Engineer: The target is NADH-quinone oxidoreductase subunit C from Herpetosiphon aurantiacus: MIDRATLEQRVSAQFPTVRIGDESGDLCLTVERQQLPALAGWLRDEPDLAFTFLNQLCGVDYLGRDPRFEVVVHLTSFQNKMRVTLHIEVPEADPTIPTLARLFPTANFQERETYDMFGIIFTGHPGLERILMPEDWLGHPQRKDHPLGYEEVAFTHNEDWIYANKPFAKE

The starting minibinder is: MRRLAEYLLFLFYHQLLNEYVDYVVFGDDDDDDEKEFKKEFKKRLKKIEKYAKKHGLEDLSKKYKKIIKEMIKTGDFNDAQKKLIKLYEKTLN

Predicted structure:
Amino acid sequence: MIDRATLEQRVSAQFPTVRIGDESGDLCLTVERQQLPALAGWLRDEPDLAFTFLNQLCGVDYLGRDPRFEVVVHLTSFQNKMRVTLHIEVPEADPTIPTLARLFPTANFQERETYDMFGIIFTGHPGLERILMPEDWLGHPQRKDHPLGYEEVAFTHNEDWIYANKPFAKE
Amino acid sequence: MRRLAEYLLFLFYHQLLNEYVDYVVFGDDDDDDEKEFKKEFKKRLKKIEKYAKKHGLEDLSKKYKKIIKEMIKTGDFNDAQKKLIKLYEKTLN
């Protein structure tokens, strides 16, 4: 069972460009997008690391920042009872990042959701298409400059309160 | 839309799986925390089932719930995640 200090040393030795941080007690690794598959594969496949479980992959929009977007990935090692968070900056002008779907099957649909919501393109994804919005939907609702982004997210469990709290007819 | 509701149902069960994983792997061994977690977990599950009923997805929800129940018994979180994904993939056909 590896401890955090040893993991940090291993990461720094293997991936010297990765920035190591802490978010509320969780180890955070900021990695350049081109290095992401190598880091994620190494974390998954090294026998003493065994980060085999991808909890979540999501996008974040930092409107006004360059790079504007970030992809956040949470991985768990059951063997080490440890979680790591990966942060990958993605520029607005070239909103691309390599897919993790070949390493983690669950990334397939979370990447499609992220593409649908933010327009971040996961290069090498086996079937990158919209999952939440219709194919002809214009825009990406999770971008902060999209007028419906937060309402679309709130739509999930609260359909009735959404309609109850919008007294004006829509046409 | 039927397609959106099917995806959101999958997403809700996947989130429920993640919450259970976080509790089992990183949670405290305090008996009071266990009781509170189980209470909130059951509340979340009931909300998911209500959503499924509202959208005519009760049969699909029962299948996801079965996967979660087996995960709780076996502790095989990767297997459960793969089964959730495979079940959702069947709805795409």

Analyst: Every structure and effect described here is computed by a predictive model, not measured.

Engineer: Is the binder variant with L4T, F12N and Q81I going to bind the target worse?

Analyst: Yes, the prediction is worse. Isoleucine keeps Q81's packing on target F53 and T106 but cannot make its hydrogen bond to the target's L54 backbone. The binder shifts, with T4 trading target L132 for H157 and N12 meeting target W161 and I162. No single change can be blamed.

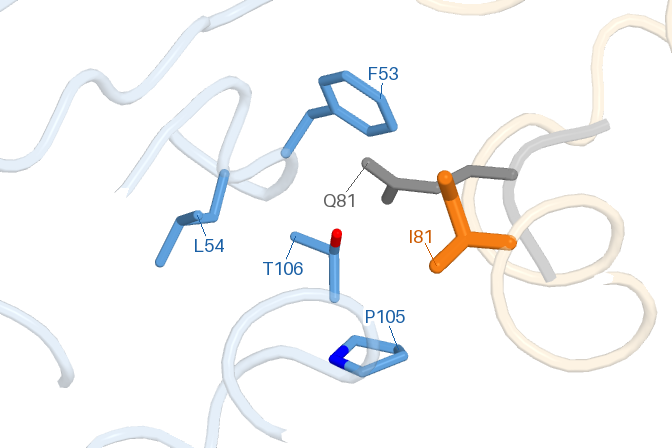
Q81I beside target F53, L54, P105 and T106, with the old side chain gray, the new one orange and target residues blue. Here and below, any dashes link polar atoms that lie close in one sampled model; the discussion ignores those that don't recur across predictions.

Engineer: Is Q15R likely to make the binder stickier?

Analyst: No, predicted binding is about unchanged. Q15 has no steady partner, while the longer arginine hydrogen-bonds to the target backbone at Y163, A164 and K166. However, the binder moves, and its H14 loses a hydrogen bond to target T106, perhaps offsetting the gain.

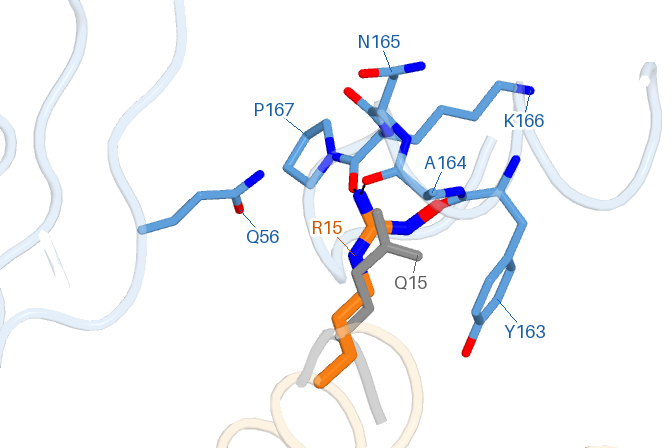
Q15R with target Y163, A164, N165 and K166.

Engineer: What is the expected affinity change for L4M, F12K and N78F?

Analyst: A decrease. M4 leaves target L132 for a patch around M117, K12 bonds to target H157, and the new phenylalanine rests on target T52, F53 and F78, which asparagine only grazed. The binder also shifts, breaking hydrogen bonds to target E113 and T106, which may outweigh the added packing.

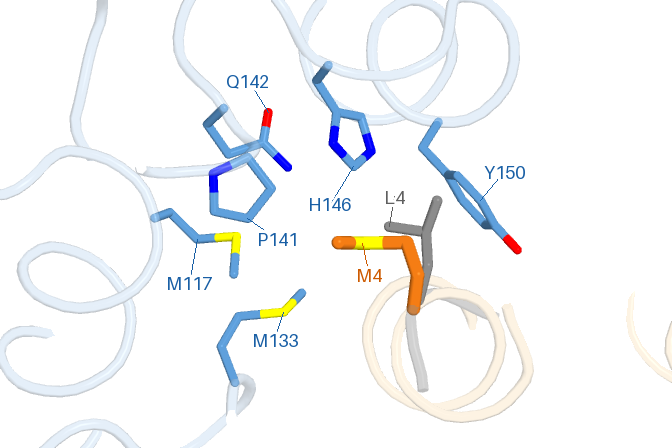
L4M near target M117, P141, H146 and Y150, with the old binder laid onto the new pose.

Engineer: Does Q81V reduce binding?

Analyst: No, predicted binding holds. Valine still touches target F53 and T106 in a shifted pose, but drops the bond to the L54 backbone. That bond therefore seems dispensable.

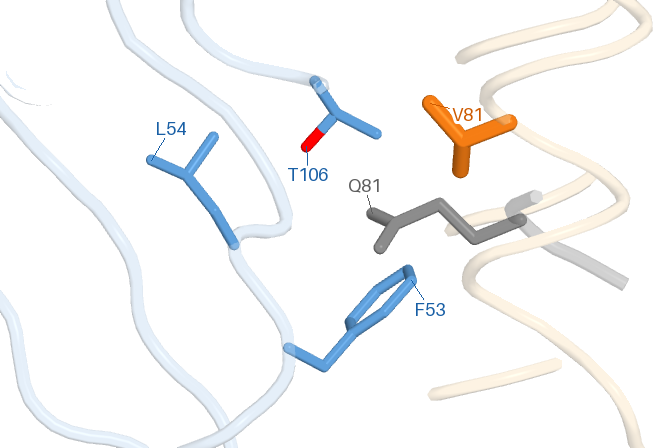
Q81V with target F53, L54 and T106.

Engineer: Is the V25Q variant going to bind worse?

Analyst: No, about equally in the model. Glutamine keeps valine's contact with target F78 and loses K81, while the binder shifts and picks up contacts elsewhere. A polar side chain appears tolerable here.

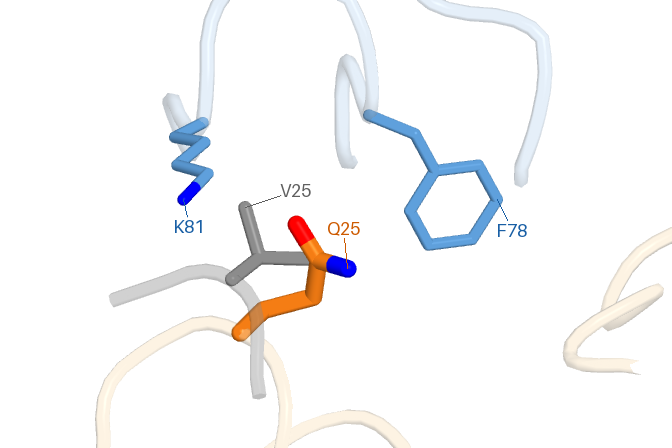
V25Q with target F78 and K81.

Engineer: Are M1S, Y7W and T91S likely to make the binder stickier?

Analyst: No, it is predicted to be less sticky. Tryptophan keeps Y7's hydrogen bond to target E113 but leaves I131 and reaches M117, Q142 and F155. Binder L17 comes off target F53 as the pose changes. The larger ring may be responsible, since binder positions 1 and 91 have no steady contact before or after, but it is not tested alone.

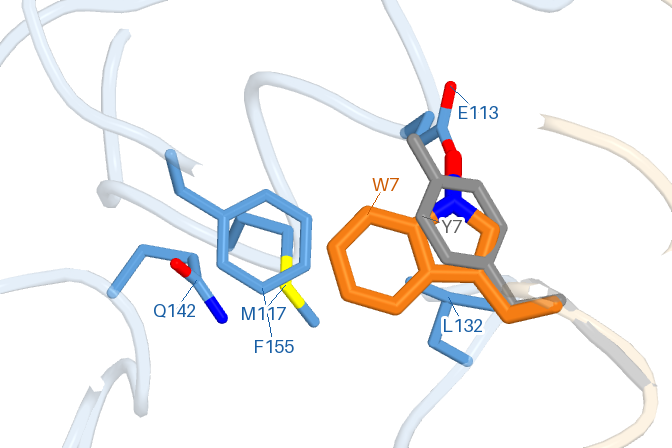
Y7W with target E113, M117, L132, Q142 and F155, the old binder overlaid on the new pose.

Engineer: What affinity change is expected for I85V?

Analyst: An increase, and this variant replaces the starting design as the baseline. Valine keeps isoleucine's packing on target T106 and F109 and adds P105, while binder H14 settles against target T106. Being one carbon smaller, it may let the fourth helix sit more snugly without giving up hydrophobic contact.

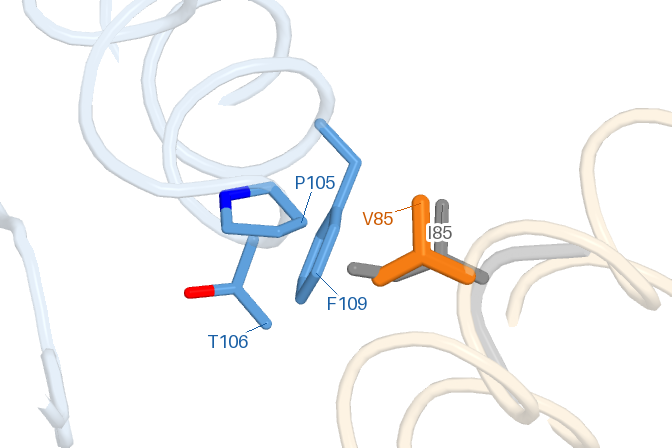
I85V with target P105, T106 and F109.

Engineer: Do H14V, V21L and H55K reduce binding?

Analyst: Yes, they reduce predicted binding. The short V14 loses histidine's contact with target T106. L21 adds target T76 to F53 and F78, and binder position 55 goes from grazing target D160 to bonding with Q142. The binder moves and loses its bond to target E113, though which change drives this is unclear.

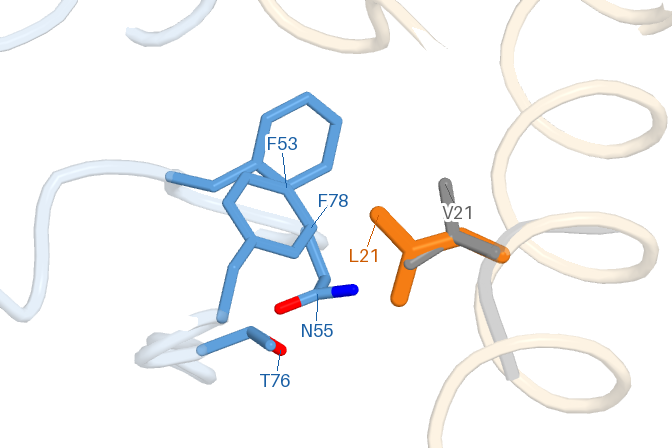
V21L with target F53, N55, T76 and F78, the old binder overlaid on the new pose.

Engineer: Is the variant with Q15R, D59K and I68M going to bind worse?

Analyst: No, slightly better in the prediction, so all three join the baseline. Q15 only brushes target N165, whereas arginine donates a hydrogen bond to the A164 backbone. Binder positions 59 and 68 make no steady target contact either way. Q15R alone is neutral on the starting design, so the new bond cannot confidently take the credit.

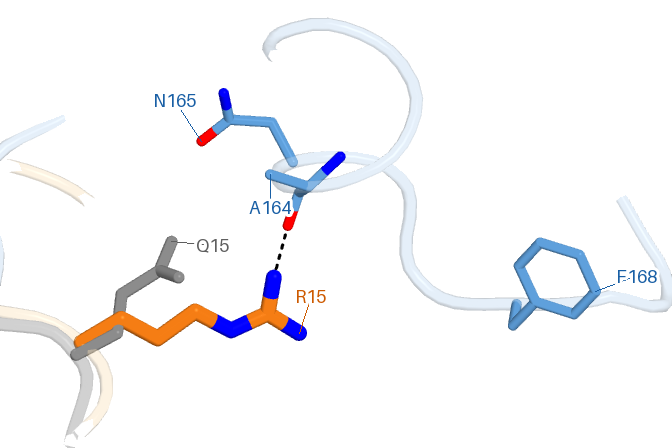
Q15R with target A164, N165 and F168.

Engineer: Are L4P, F10Y and V21L likely to make the binder stickier?

Analyst: Yes, it is predicted to be stickier, and these changes carry forward. P4 largely gives up leucine's contact with target L132, which binder L8 takes over. Y10 skims target T106, where F10 had no steady partner. L21 stays on target F53 and F78 and may fill that aromatic patch better than valine. V21L also appears in an earlier losing variant, so any benefit may depend on its company.

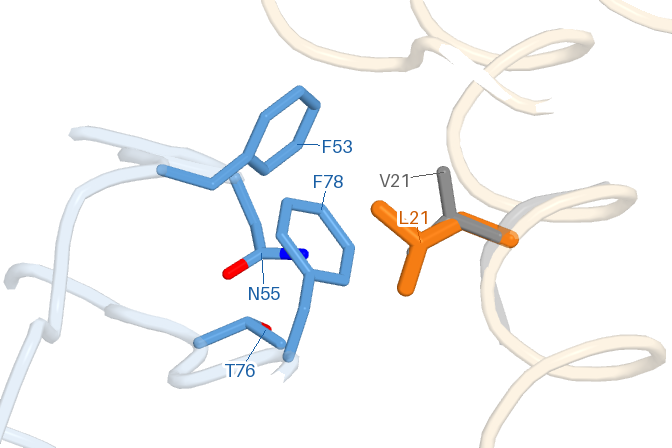
V21L with target F53, N55, T76 and F78.

Engineer: What is the expected affinity change for P4A, H14W and Y88F?

Analyst: None to speak of. A4 regains packing on target L132, and F88 keeps tyrosine's partners. W14 turns histidine's glancing contacts into packing on target F53, N55 and T106, plus a bond to the N55 backbone. Binder N18 loses its own bond to that backbone, so this may be merely an exchange.

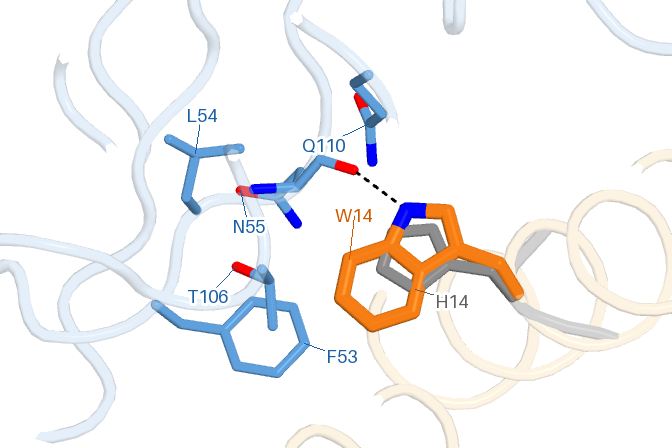
H14W with target F53, N55 and T106, the old binder overlaid on the new pose.

Engineer: Does Y88F alone reduce binding?

Analyst: No, modelled binding holds. Either ring lies against target F109 and I131, suggesting that this hydrophobic patch has little use for the hydroxyl.

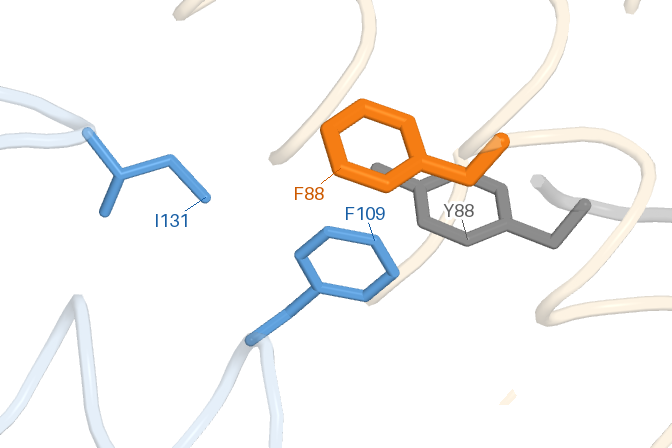
Y88F with target F109 and I131.

Engineer: Is the variant with L8I, L17F and Q81E going to bind worse?

Analyst: No, about equally by prediction. I8 keeps target L132 and adds H157, D160 and W161, while F17 sits on target F53 as leucine did. E81 retains target T106 but loses F53 and the L54 backbone bond. Gains and losses may cancel.

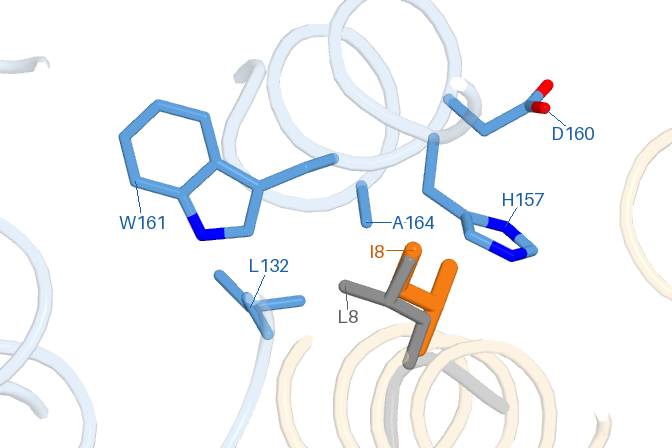
L8I with target L132, H157, D160 and W161, the old binder overlaid on the new pose.

Engineer: Is Y7F likely to make the binder stickier?

Analyst: No, predicted binding is about the same, so the baseline keeps Y7. Removing the hydroxyl costs the hydrogen bond to target E113, but the ring still rests on E113, I131 and L132. That packing seems to matter more than the bond.

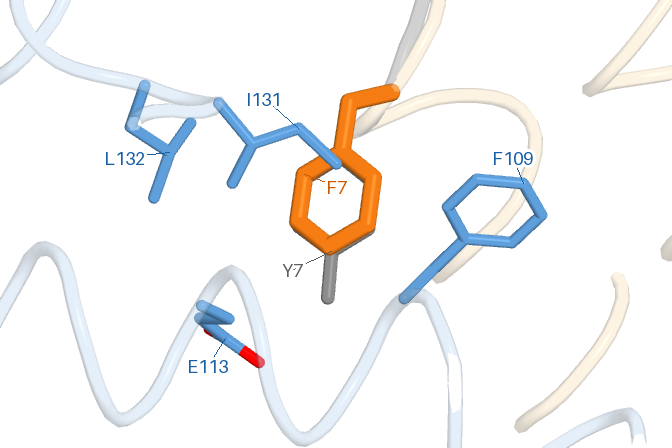
Y7F with target F109, E113, I131 and L132, the old binder overlaid on the new pose.

Engineer: What affinity change is expected for Y7F together with L11K, F12Y and Q81G?

Analyst: An increase, making this the new baseline. F7 again loses the bond to target E113, and adds contact with F109. Where L11 hardly reached target E113, the positively charged K11 forms a salt bridge with it. Unlike the unengaged F12, Y12 bonds to the target's A164 backbone and lies against P167 and F168. G81, with no side chain, loses the target L54 bond and most of glutamine's packing. Since Y7F alone is neutral, K11 and Y12 are plausible contributors, though neither is isolated.

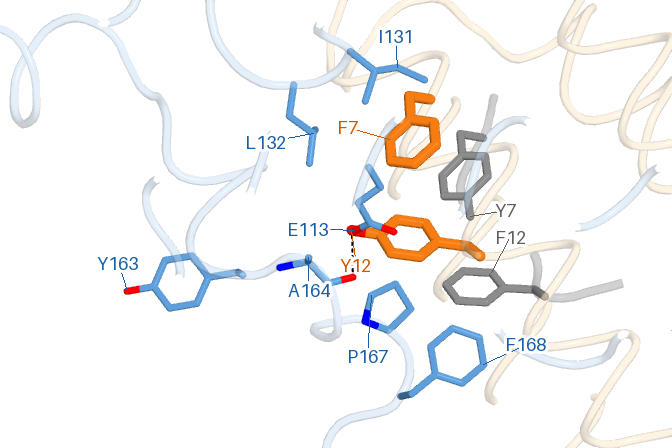
Y7F and F12Y with target E113, I131, L132, A164, P167 and F168.

Engineer: Do L8H, E19F and R44V reduce binding?

Analyst: Yes, the model has them reducing it. L8 nestles against target L132, D160 and A164, while the more polar histidine meets Y150 instead. Binder positions 19 and 44 both leave target F168 for the region around H157, and valine cannot replace arginine's hydrogen bond to the F168 backbone. The shifted binder also loses F7's hold on target I131 and L132, so the changes seem to dislodge neighboring anchors too.

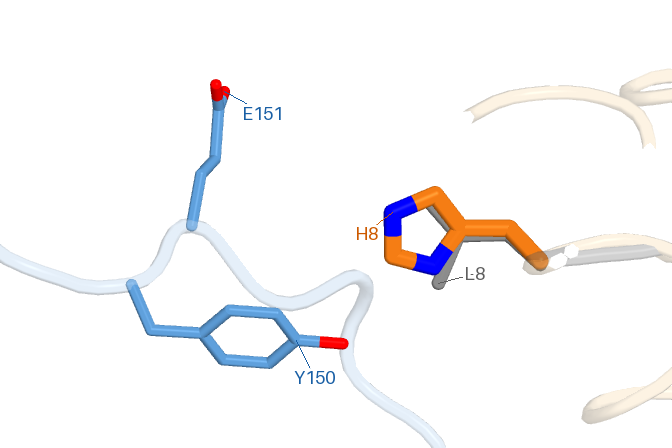
L8H with target Y150 and E151, the old binder overlaid on the new pose.

Engineer: Is the variant with F7W, L21V and G75K going to bind worse?

Analyst: Yes, far worse in the prediction. W7 keeps phenylalanine's partners and adds a bond to target E113, V21 still touches target F53 and F78, and binder position 75 remains without a steady contact. These local contacts don't explain so large a drop. The binder does shift, pulling L8 off target L132, D160 and A164, perhaps because of extra bulk at position 7 or less at 21.

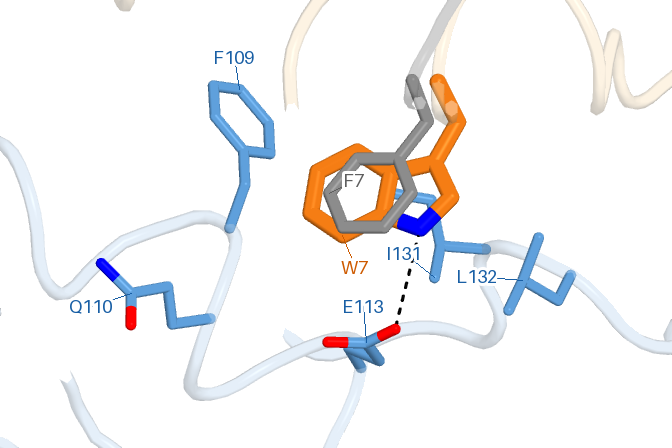
F7W with target F109, Q110, E113, I131 and L132.

Engineer: Which design comes out best overall?

Analyst: The baseline carrying L4P, Y7F, F10Y, L11K, F12Y, Q15R, V21L, D59K, I68M, Q81G and I85V. It is predicted to bind far better than the start, with a confidently modelled interface: MRRPAEFLLYKYYHRLLNEYLDYVVFGDDDDDDEKEFKKEFKKRLKKIEKYAKKHGLEKLSKKYKKIMKEMIKTGDFNDAGKKLVKLYEKTLN

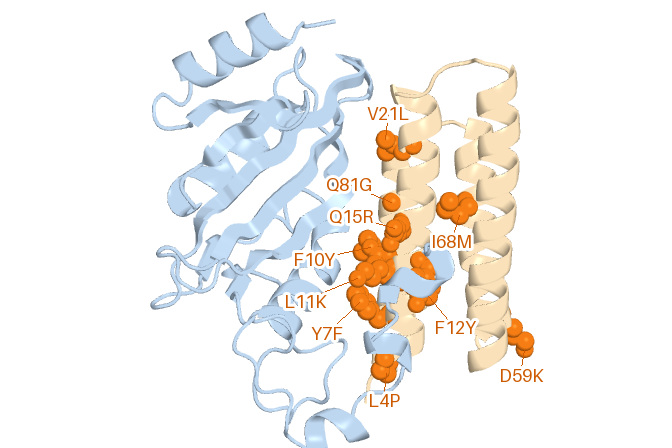
The final complex, with the target pale blue, the binder pale orange and side chains that differ from the start as orange spheres.

Engineer: What does this target want from a binder?

Analyst: The predictions favor hydrophobic packing from the binder's first and fourth helices. Binder L17, L21, V25 and F77 cover the target's F53 and F78 patch, with binder F26 nearby on target T76 and M82. Binder F7, L8, V85, Y88 and L92 cover the surface around target F109, I131 and L132. Valine is favored over isoleucine at binder position 85, the only gain traced to a single change, and either phenylalanine or tyrosine suits 7 and 88.

They also favor matched polar partners: a positive side chain at binder 11 for target E113, a negative one at 22 for target R83, and hydrogen-bonding H14 and N18 for target N55. Binder Y12, R15 and R44 engage the target stretch from A164 to F168. These roles are inferred from contacts and grouped changes. Binder position 81 can do without its hydrogen bond.

The predictions argue against combinations that put tryptophan at binder 7, histidine at 8 or valine at 14, although none is tested alone. Every variant predicted to bind worse shifts the binder and trades established contacts for new ones. Some neutral variants shift too, so weigh each added contact against what the rest of the interface gives up.